The target is protein PET54 from Saccharomyces cerevisiae.

Target sequence: MKASSKAIKLVLDHLKSTGRVLGSVESGNSATISEKTASVNKQQQLQEKKPSVLQYRSYNPYLVKEDFLSILPENLYKKRGQFTNELDFQLMKVRDPKYFQFKDQYYLFFNDYNSLTEYIKLTKHSRINKIRVKMTPLAQPLPTLLTKLQRYSKNLYNAFRSSEQYFEGLNEKVDVSGEFTTNQLRSILDSVEEIENKSVLVWNIPTKLRSHDILNYFWFYNIRSSFKIYWDDEMKRNLRFISFENSHDAYRFKRNYHGLLAKELLTLSEKGDAADYSLEMDDSKILIEHLSE

Starting minibinder: SDEVRYLLERARFLLMYAQWLIRFAEYEADQGDYETAIELFNEALEILEKALDLLDQARKKAEELGDPSLAEKIRDLMKEAREKLEEAEELIQRAEQMLKEK

Backbone model:
């Protein structure tokens, strides 16, 4: 259990840091962020110790909220000619807190447990892309979930700011103090979504390109930060985080460069020097994942 | 202990990359570009084979350190990686058939 426990511990060790703006969540003040209606009965109160979160496992990273709404019964979907969000939930791709890689699962965050239960009932026999839906309530207690998501949020915020903050913050403790509430959870999700909308993960930009080269080549895209999160010298593969000042540039960047051969990026340099490019033995494609997609 | 951790970090990274390659290859196949899909699937196989090699090294080291619980967890991860490798091989065969019919 040690190395697996140590990988989890590395994530938890990276949760040491506190005090960054989006990583700081106000606790204990619930007066401005309302709970659900006061009509919660005693059985409902017992269920509120569990987060109202459904887990959906899927290899498909391209699912959006509409995919989860469209499997509701047709009468709910087309009532009075409009698609309704009355089963209000937030959708989140679950990502690794260090490399931000999709973990083959989604969380659906509901306002209360009754809504979660109703969604399960309504979708029990539904399919997404011909795959039978199996929605499982998340078993983790709320404090465990909040700590995990705060670690992710802090790492993401630090990466959005700079490589130095990201790498410095990996070992810093995350301070999740006070009461653990669903309002804190929603605040974290909103902060994460804003940053994810402006961020991409990029595989296989040639390793000889430094951050300033990236900024110069892509000056038109208003890049906020760009750095390699990980690289493997033996396999000659790398993963780069790139954040933008706005979400349109993130989407445009993916649209224009996803699937491009890495060598074609080098030919966009002002010189087009074939001698420098001849040291490159790799016909790898540049692969881009938008974090919000 | 540090060696096992390093091997697992590398293997985890390679597994994530292989999974990304498979997702992209499936997208390309769906768009009808079976040649590109086959190239990406074959790269995923190479990456998965390397990841399995790293995991096997980590498993052996965990057994040498007397940690059978860790070795078993690594075996479970290896089983998952082999399943992905078999899936990729099946996808290659389907893409090759589609390419011939095109």
């Amino acid at each position: 259990m040690k190395a697996s426990s140590k990988a989890i511990k590395l994530v938890l060790d990276h949760l040491k840091s506190t005090g960054r703006v989006l990583g700081s969540v106000e606790s204990g003040n619930s007066a401005t962020i309302s709970e659900k209606t006061a009509s919660v009965n005693k059985q409902q109160q017992l269920q509120e110790k569990k987060p109202s979160v459904l887990q959906y496992r899927s290899y498909n990273p391209y699912l959006v909220k509409e995919d989860f709404l469209s499997i509701l019964p047709e009468n709910l979907y087309k009532k009075r000619g409009q698609f309704t969000n009355e089963l209000d939930f937030q959708l989140m791709k679950v990502r690794d807190p260090k490399y931000f890689q999709f973990k083959d699962q989604y969380y659906l965050f509901f306002n209360d447990y009754n809504s979660l239960t109703e969604y399960i009932k309504l979708t029990k026999h539904s399919r997404i892309n011909k795959i039978r839906v199996k929605m499982t309530p998340l078993a983790q207690p709320l404090p465990t979930l909040l700590t995990k998501l705060q670690r992710y949020s802090k790492n993401l915020y630090n990466a959005f700011r700079s490589s130095e903050q990201y790498f410095e913050g990996l070992n810093e403790k995350v301070d999740v103090s006070g009461e653990f509430t669903t309002n804190q959870l929603r605040s974290i999700l909103d902060s994460v979504e804003e940053i994810e909308n402006k961020s991409v993960l990029v595989w296989n930009i040639p390793t000889k390109l430094r951050s300033h080269d990236i900024l110069n080549y892509f000056w038109f895209y208003n890049i906020r930060s760009s750095f390699k999160i990980y690289w493997d010298d033996e396999m000659k593969r790398n993963l780069r985080f790139i954040s933008f000042e706005n979400s349109h540039d993130a989407y445009r960047f993916k649209r224009n460069y996803h699937g491009l051969l890495a060598k074609e990026l080098l030919t966009l340099s002002e010189k087009g020097d074939a001698a420098d490019y001849s040291l490159e033995m790799d016909d790898s494609k540049i692969l881009i994942e938008h974090l919000s997609e | 202990s540090d060696e096992v951790r390093y091997l697992l970090e590398r293997a985890r990274f390679l597994l994530m990359y292989a999974q990304w390659l498979i997702r992209f290859a499936e997208y390309e196949a769906d768009q009808g570009d079976y040649e590109t899909a086959i190239e990406l699937f074959n790269e995923a196989l190479e990456i998965l084979e390397k990841a399995l090699d790293l995991l096997d090294q980590a498993r052996k080291k965990a057994e040498e350190l007397g940690d059978p619980s860790l070795a078993e967890k690594i075996r479970d991860l290896m089983k998952e990686a082999r399943e992905k490798l078999e899936e990729a091989e099946e996808l290659i065969q389907r893409a090759e058939q589609m390419l011939k019919e095109k």

Every structure and binding outcome here is a prediction from a modelled interface, not a measurement.

The first candidate is R12Q+M16F, in the binder's first helix. Arg12 has no steady partner, while Met16 rests against target Tyr99 and Gln101. The predicted effect on binding is favorable, and this becomes the current lead. In a shifted pose, Gln12 reaches target Tyr99 and Phe16 keeps methionine's partners. Fuller packing may explain the gain, though neither replacement is tested alone.

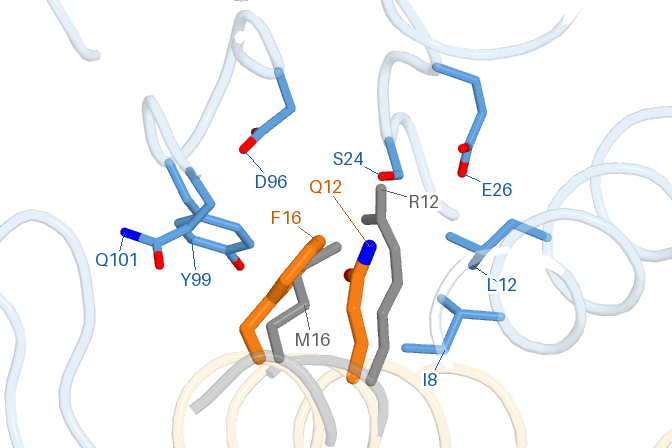
R12Q+M16F, with old side chains gray, new ones orange, and target residues, including Tyr99 and Gln101, blue. The close-ups each come from a single predicted structure, whose polar contacts are dashed; a bond that most other predictions lack is treated as absent in the text.

F16L+Q19K changes that phenylalanine and binder Gln19, which touches target Ser4. The pair is computed to be neutral for binding, so the lead stands. Leu16 retains target Tyr99 and Gln101, Lys19 forms a salt bridge with target Asp104, and both reach target Leu22. Losses at binder Arg23 and Tyr27 may offset these additions.

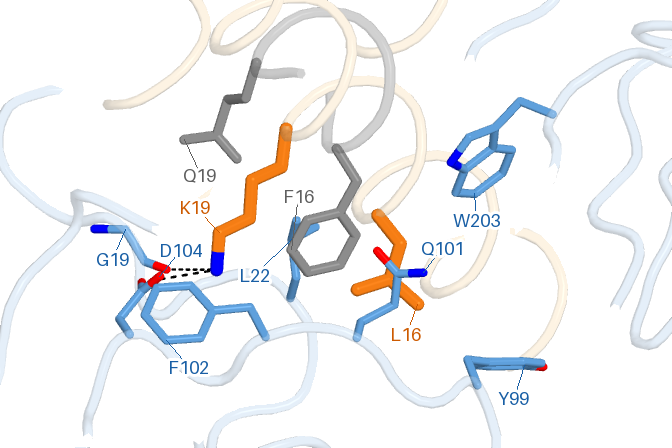
F16L+Q19K near target Leu22, Tyr99, Gln101 and Asp104.

F16M+K84R restores methionine beside target Tyr99 and Gln101 and replaces third-helix Lys84, which touches target Ser4. Predicted engagement falls below the current lead's. Arg84 spreads along the target's N-terminal residues, while binder Phe13 loses target Asp232, Arg237 and Asn238. The shifted pose may trade useful packing for less useful contacts.

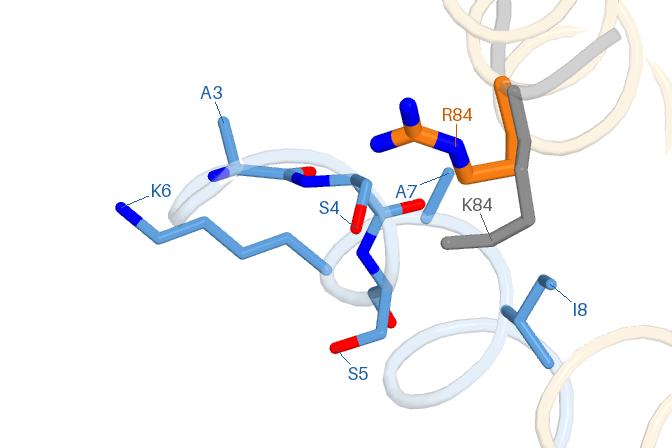
K84R beside target residues Ala3 through Ile8.

Next comes Y6R+Q12R+Y27E, all in the first helix. Tyr6 has no steady contact, Gln12 meets target Tyr99, and Tyr27 meets target Tyr62. The result is a tighter predicted binder, and all three replacements carry forward. Arg12 now forms salt bridges with target Glu26 and Asp96, and Glu27 hydrogen-bonds to target Tyr62. Arg12 lacked these partners in the starting design, so its value probably depends on the pose.

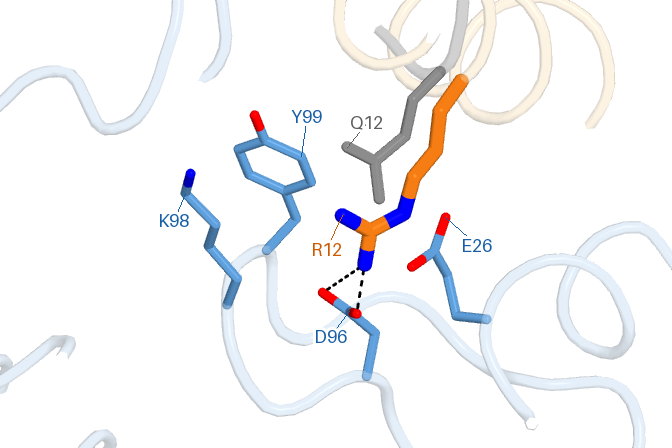
Q12R with target Glu26, Asp96, Lys98 and Tyr99.

In L14Y+W20V+E101Y, binder Leu14 starts against target Met235, Trp20 against target Trp203 and Glu289, and third-helix Glu101 without a partner. No effect on affinity is expected, and the lead is kept. Tyr14 stays on Met235, while Val20 touches target Trp203 and Leu287 but cannot make tryptophan's hydrogen bond to Glu289. New contacts elsewhere may compensate.

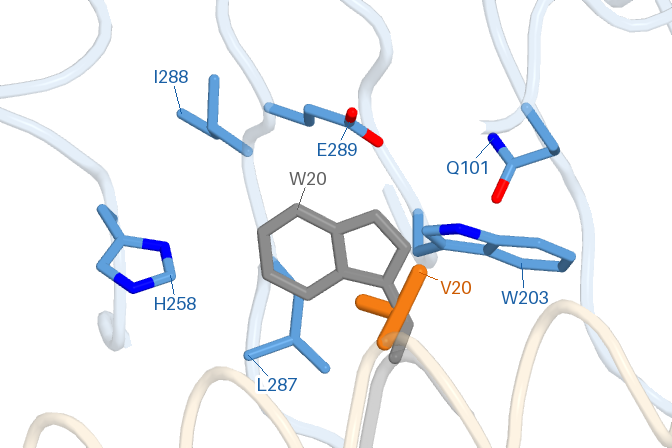
W20V among target Trp203, Leu287 and Glu289.

L14Y+L91A pairs the same replacement beside target Met235 with one at third-helix Leu91, which has no steady target contact. The predicted effect is unfavorable. Tyr14 adds a hydrogen bond to the Met235 backbone, but binder Phe13 loses target Trp203 and Leu239, and binder Trp20 loses its bond to Glu289. Ala91 only grazes target Ser4; shrinking this leucine might disturb the binder's own packing.

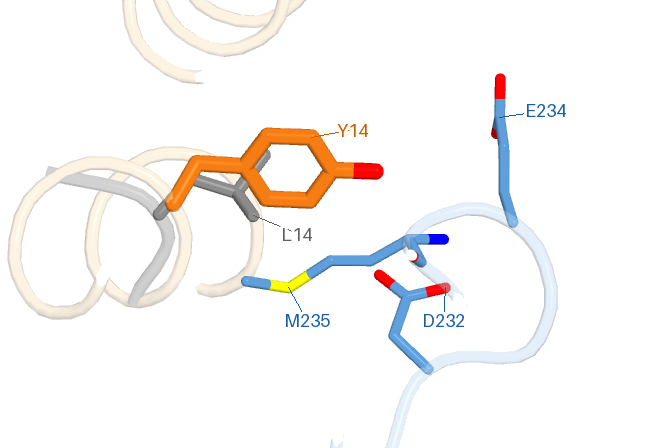
L14Y beside target Asp232, Glu234 and Met235.

E28L+E87F+M98K alters binder Glu28 and Glu87, neither with a steady partner, and third-helix Met98, which touches target Ala3. Modelled engagement improves slightly, making this the current lead. The pose shifts, but none of the new side chains holds the target steadily, so direct contacts do not explain the gain.

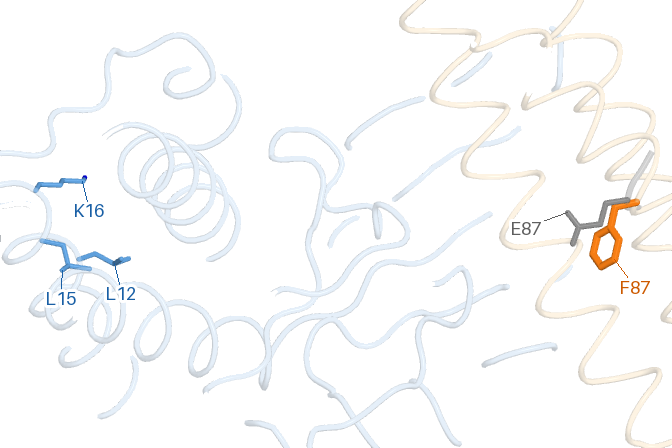
E87F with target Leu12, Leu15 and Lys16.

F16Y+T36E changes binder Phe16, now against target Asp96, Gln101 and Trp203, and second-helix Thr36, which grazes target Lys285. This candidate is predicted to bind about as tightly as the current lead and is set aside. Tyr16 exchanges Asp96 for target Leu12 and Tyr99, while Glu36 forms a salt bridge with Lys285. The two effects could be small, or could cancel.

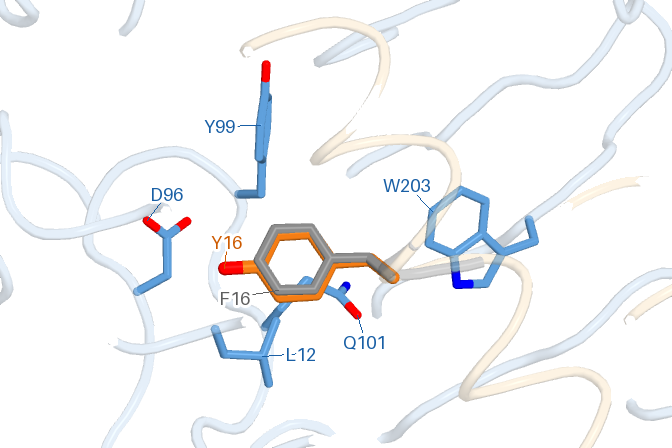
F16Y among target Leu12, Asp96, Tyr99, Gln101 and Trp203.

F16Y alone adds a hydroxyl to the ring lying against target Asp96, Gln101 and Trp203. Its expected effect on affinity is detrimental. Tyr16 contacts only target Tyr99 and Gln101, and binder Glu9 loses its salt bridge to target Lys98 and hydrogen bond to Tyr99. The hydroxyl appears to find no partner here, and the comparison suggests that Glu36 was making up for it.

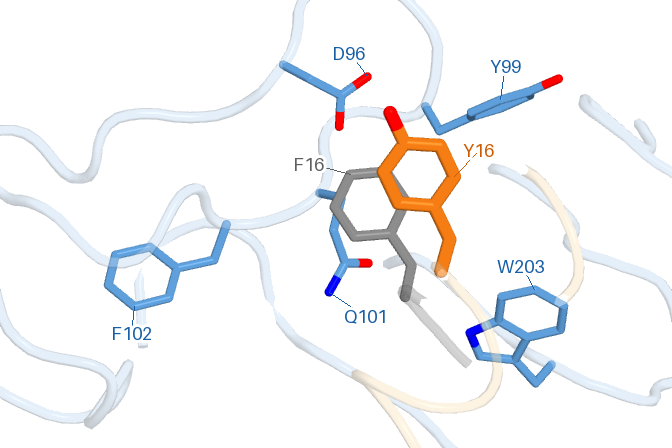
F16Y with target Asp96, Tyr99, Gln101, Phe102 and Trp203.

E43Y replaces a second-helix glutamate that pairs with target Arg237. The prediction for binding is unfavorable. Tyr43 hydrogen-bonds to target Arg237 and Glu280, but the salt bridge is gone, as is the one between binder Lys50 and target Glu234. A neutral hydroxyl seems a poor substitute for a negative charge beside this arginine.

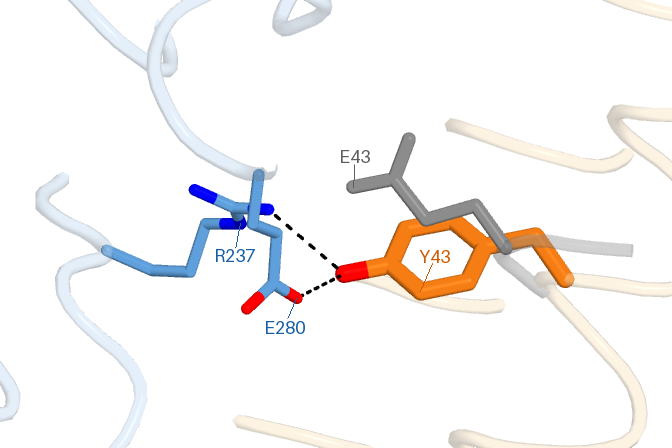
E43Y with target Arg237 and Glu280.

F16Y+T36E+L77E revisits binder Phe16, against target Asp96, Gln101 and Trp203, and Thr36, near target Lys285, adding third-helix Leu77, which has no steady partner. The combination is computed to favor binding and becomes the current lead. Tyr16 now hydrogen-bonds to target Glu289 and the Phe102 backbone, and Glu36 again pairs with Lys285. Only L77E separates this from the neutral F16Y+T36E, yet Glu77 makes no steady target contact, so its influence is presumably indirect.

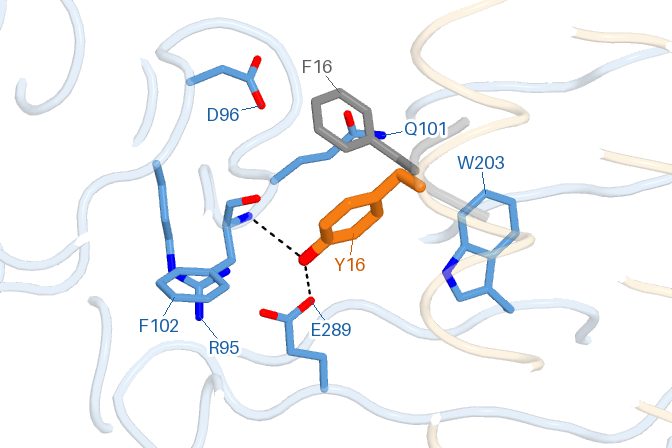
F16Y near target Gln101, Phe102, Trp203 and Glu289.

E9V removes the first-helix glutamate that pairs with target Lys98 and hydrogen-bonds to target Tyr99. Predicted engagement is comparable to that of the current lead, which stays. Val9 merely brushes Tyr99, but binder Gln19 gains a hydrogen bond to target Asp104 and binder Tyr17 reaches target Leu287, perhaps balancing the loss.

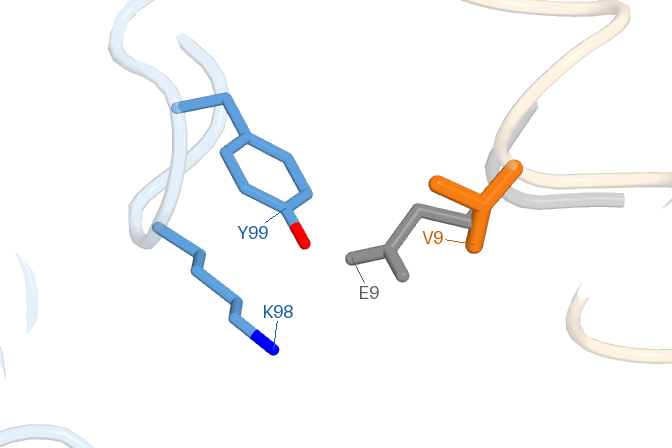
E9V beside target Lys98 and Tyr99.

Q19S+R23L+F24S alters three first-helix residues. Gln19 grazes target Tyr59; Arg23 engages target Tyr59, Pro61 and Asp104; and Phe24 covers target His258, Gly259, Lys285 and Leu287. The result is a slightly tighter predicted binder and the new lead. Both serines make only glancing contact, while Leu23 lies against Tyr59 and Pro61. Binder Trp20 gains target His258 and Ile288, and binder Glu26 hydrogen-bonds to Tyr59. Smaller side chains may let their neighbors settle closer.

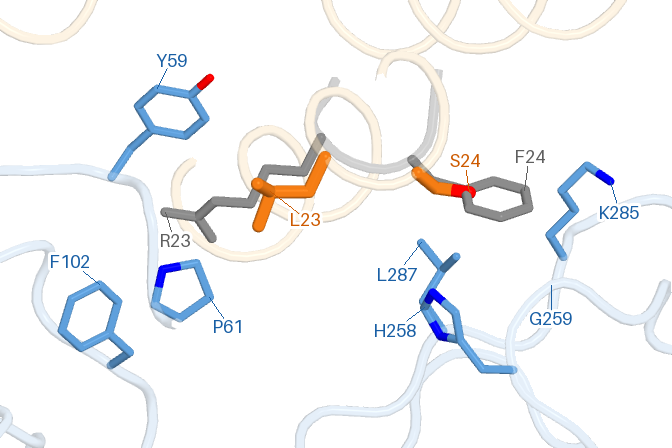
R23L+F24S with target Tyr59, Pro61, His258, Lys285 and Leu287.

F13L+Y16R replaces binder Phe13, against target Tyr99, Trp203, Tyr230 and Leu239, and binder Tyr16, which touches target Gln101, Trp203 and Leu239 and hydrogen-bonds to Glu289. The expected effect on affinity is beneficial, and both are kept. Leu13 retains the three aromatic partners, and its backbone hydrogen-bonds to Gln101. Arg16 forms a salt bridge with target Asp96, which may outweigh repulsion from nearby target Lys103, though the two replacements cannot be credited separately.

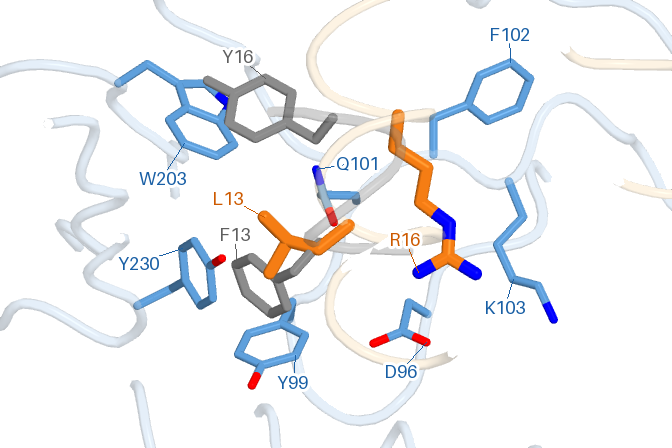
F13L+Y16R among target Asp96, Tyr99, Gln101, Lys103, Trp203 and Tyr230.

This candidate is the best overall, with far better predicted binding than the start: SDEVRRLLERARLLLRYASWLILSAEELADQGDYEEAIELFNEALEILEKALDLLDQARKKAEELGDPSLAEKIRDEMKEAREKLEFAEELIQRAEQKLKEK

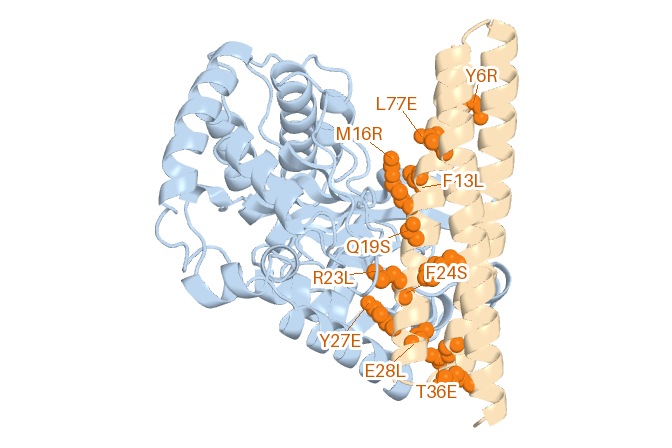
The final complex, with the target pale blue, the binder pale orange, and side chains that differ from the start as orange spheres.

The predictions favor a binder whose first helix carries the packing. In the best design, Leu13 and Tyr17 meet the aromatic patch around target Trp203, Trp20 lies against target His258 and Leu287 through Glu289, and Leu23 covers target Tyr59 and Pro61. Bulk is not needed everywhere: binder Ser24, Glu26 and Glu27 supply hydrogen bonds to target His258, Tyr59 and Tyr62, respectively.

Around that packing, the predictions favor complementary charges. Positive side chains at binder positions 10 and 50 face target Glu234, with others at 16 facing Asp96 and at 84 facing Asp104. Negative ones at binder positions 36 and 43 face target Lys285 and Arg237, while the charge at binder position 9 appears dispensable.

They disfavor trading binder Glu43 for tyrosine, placing tyrosine at position 16 without a hydrogen-bond partner or compensating change, and combinations that gain contacts near the target's N-terminus while loosening the packing around binder position 13.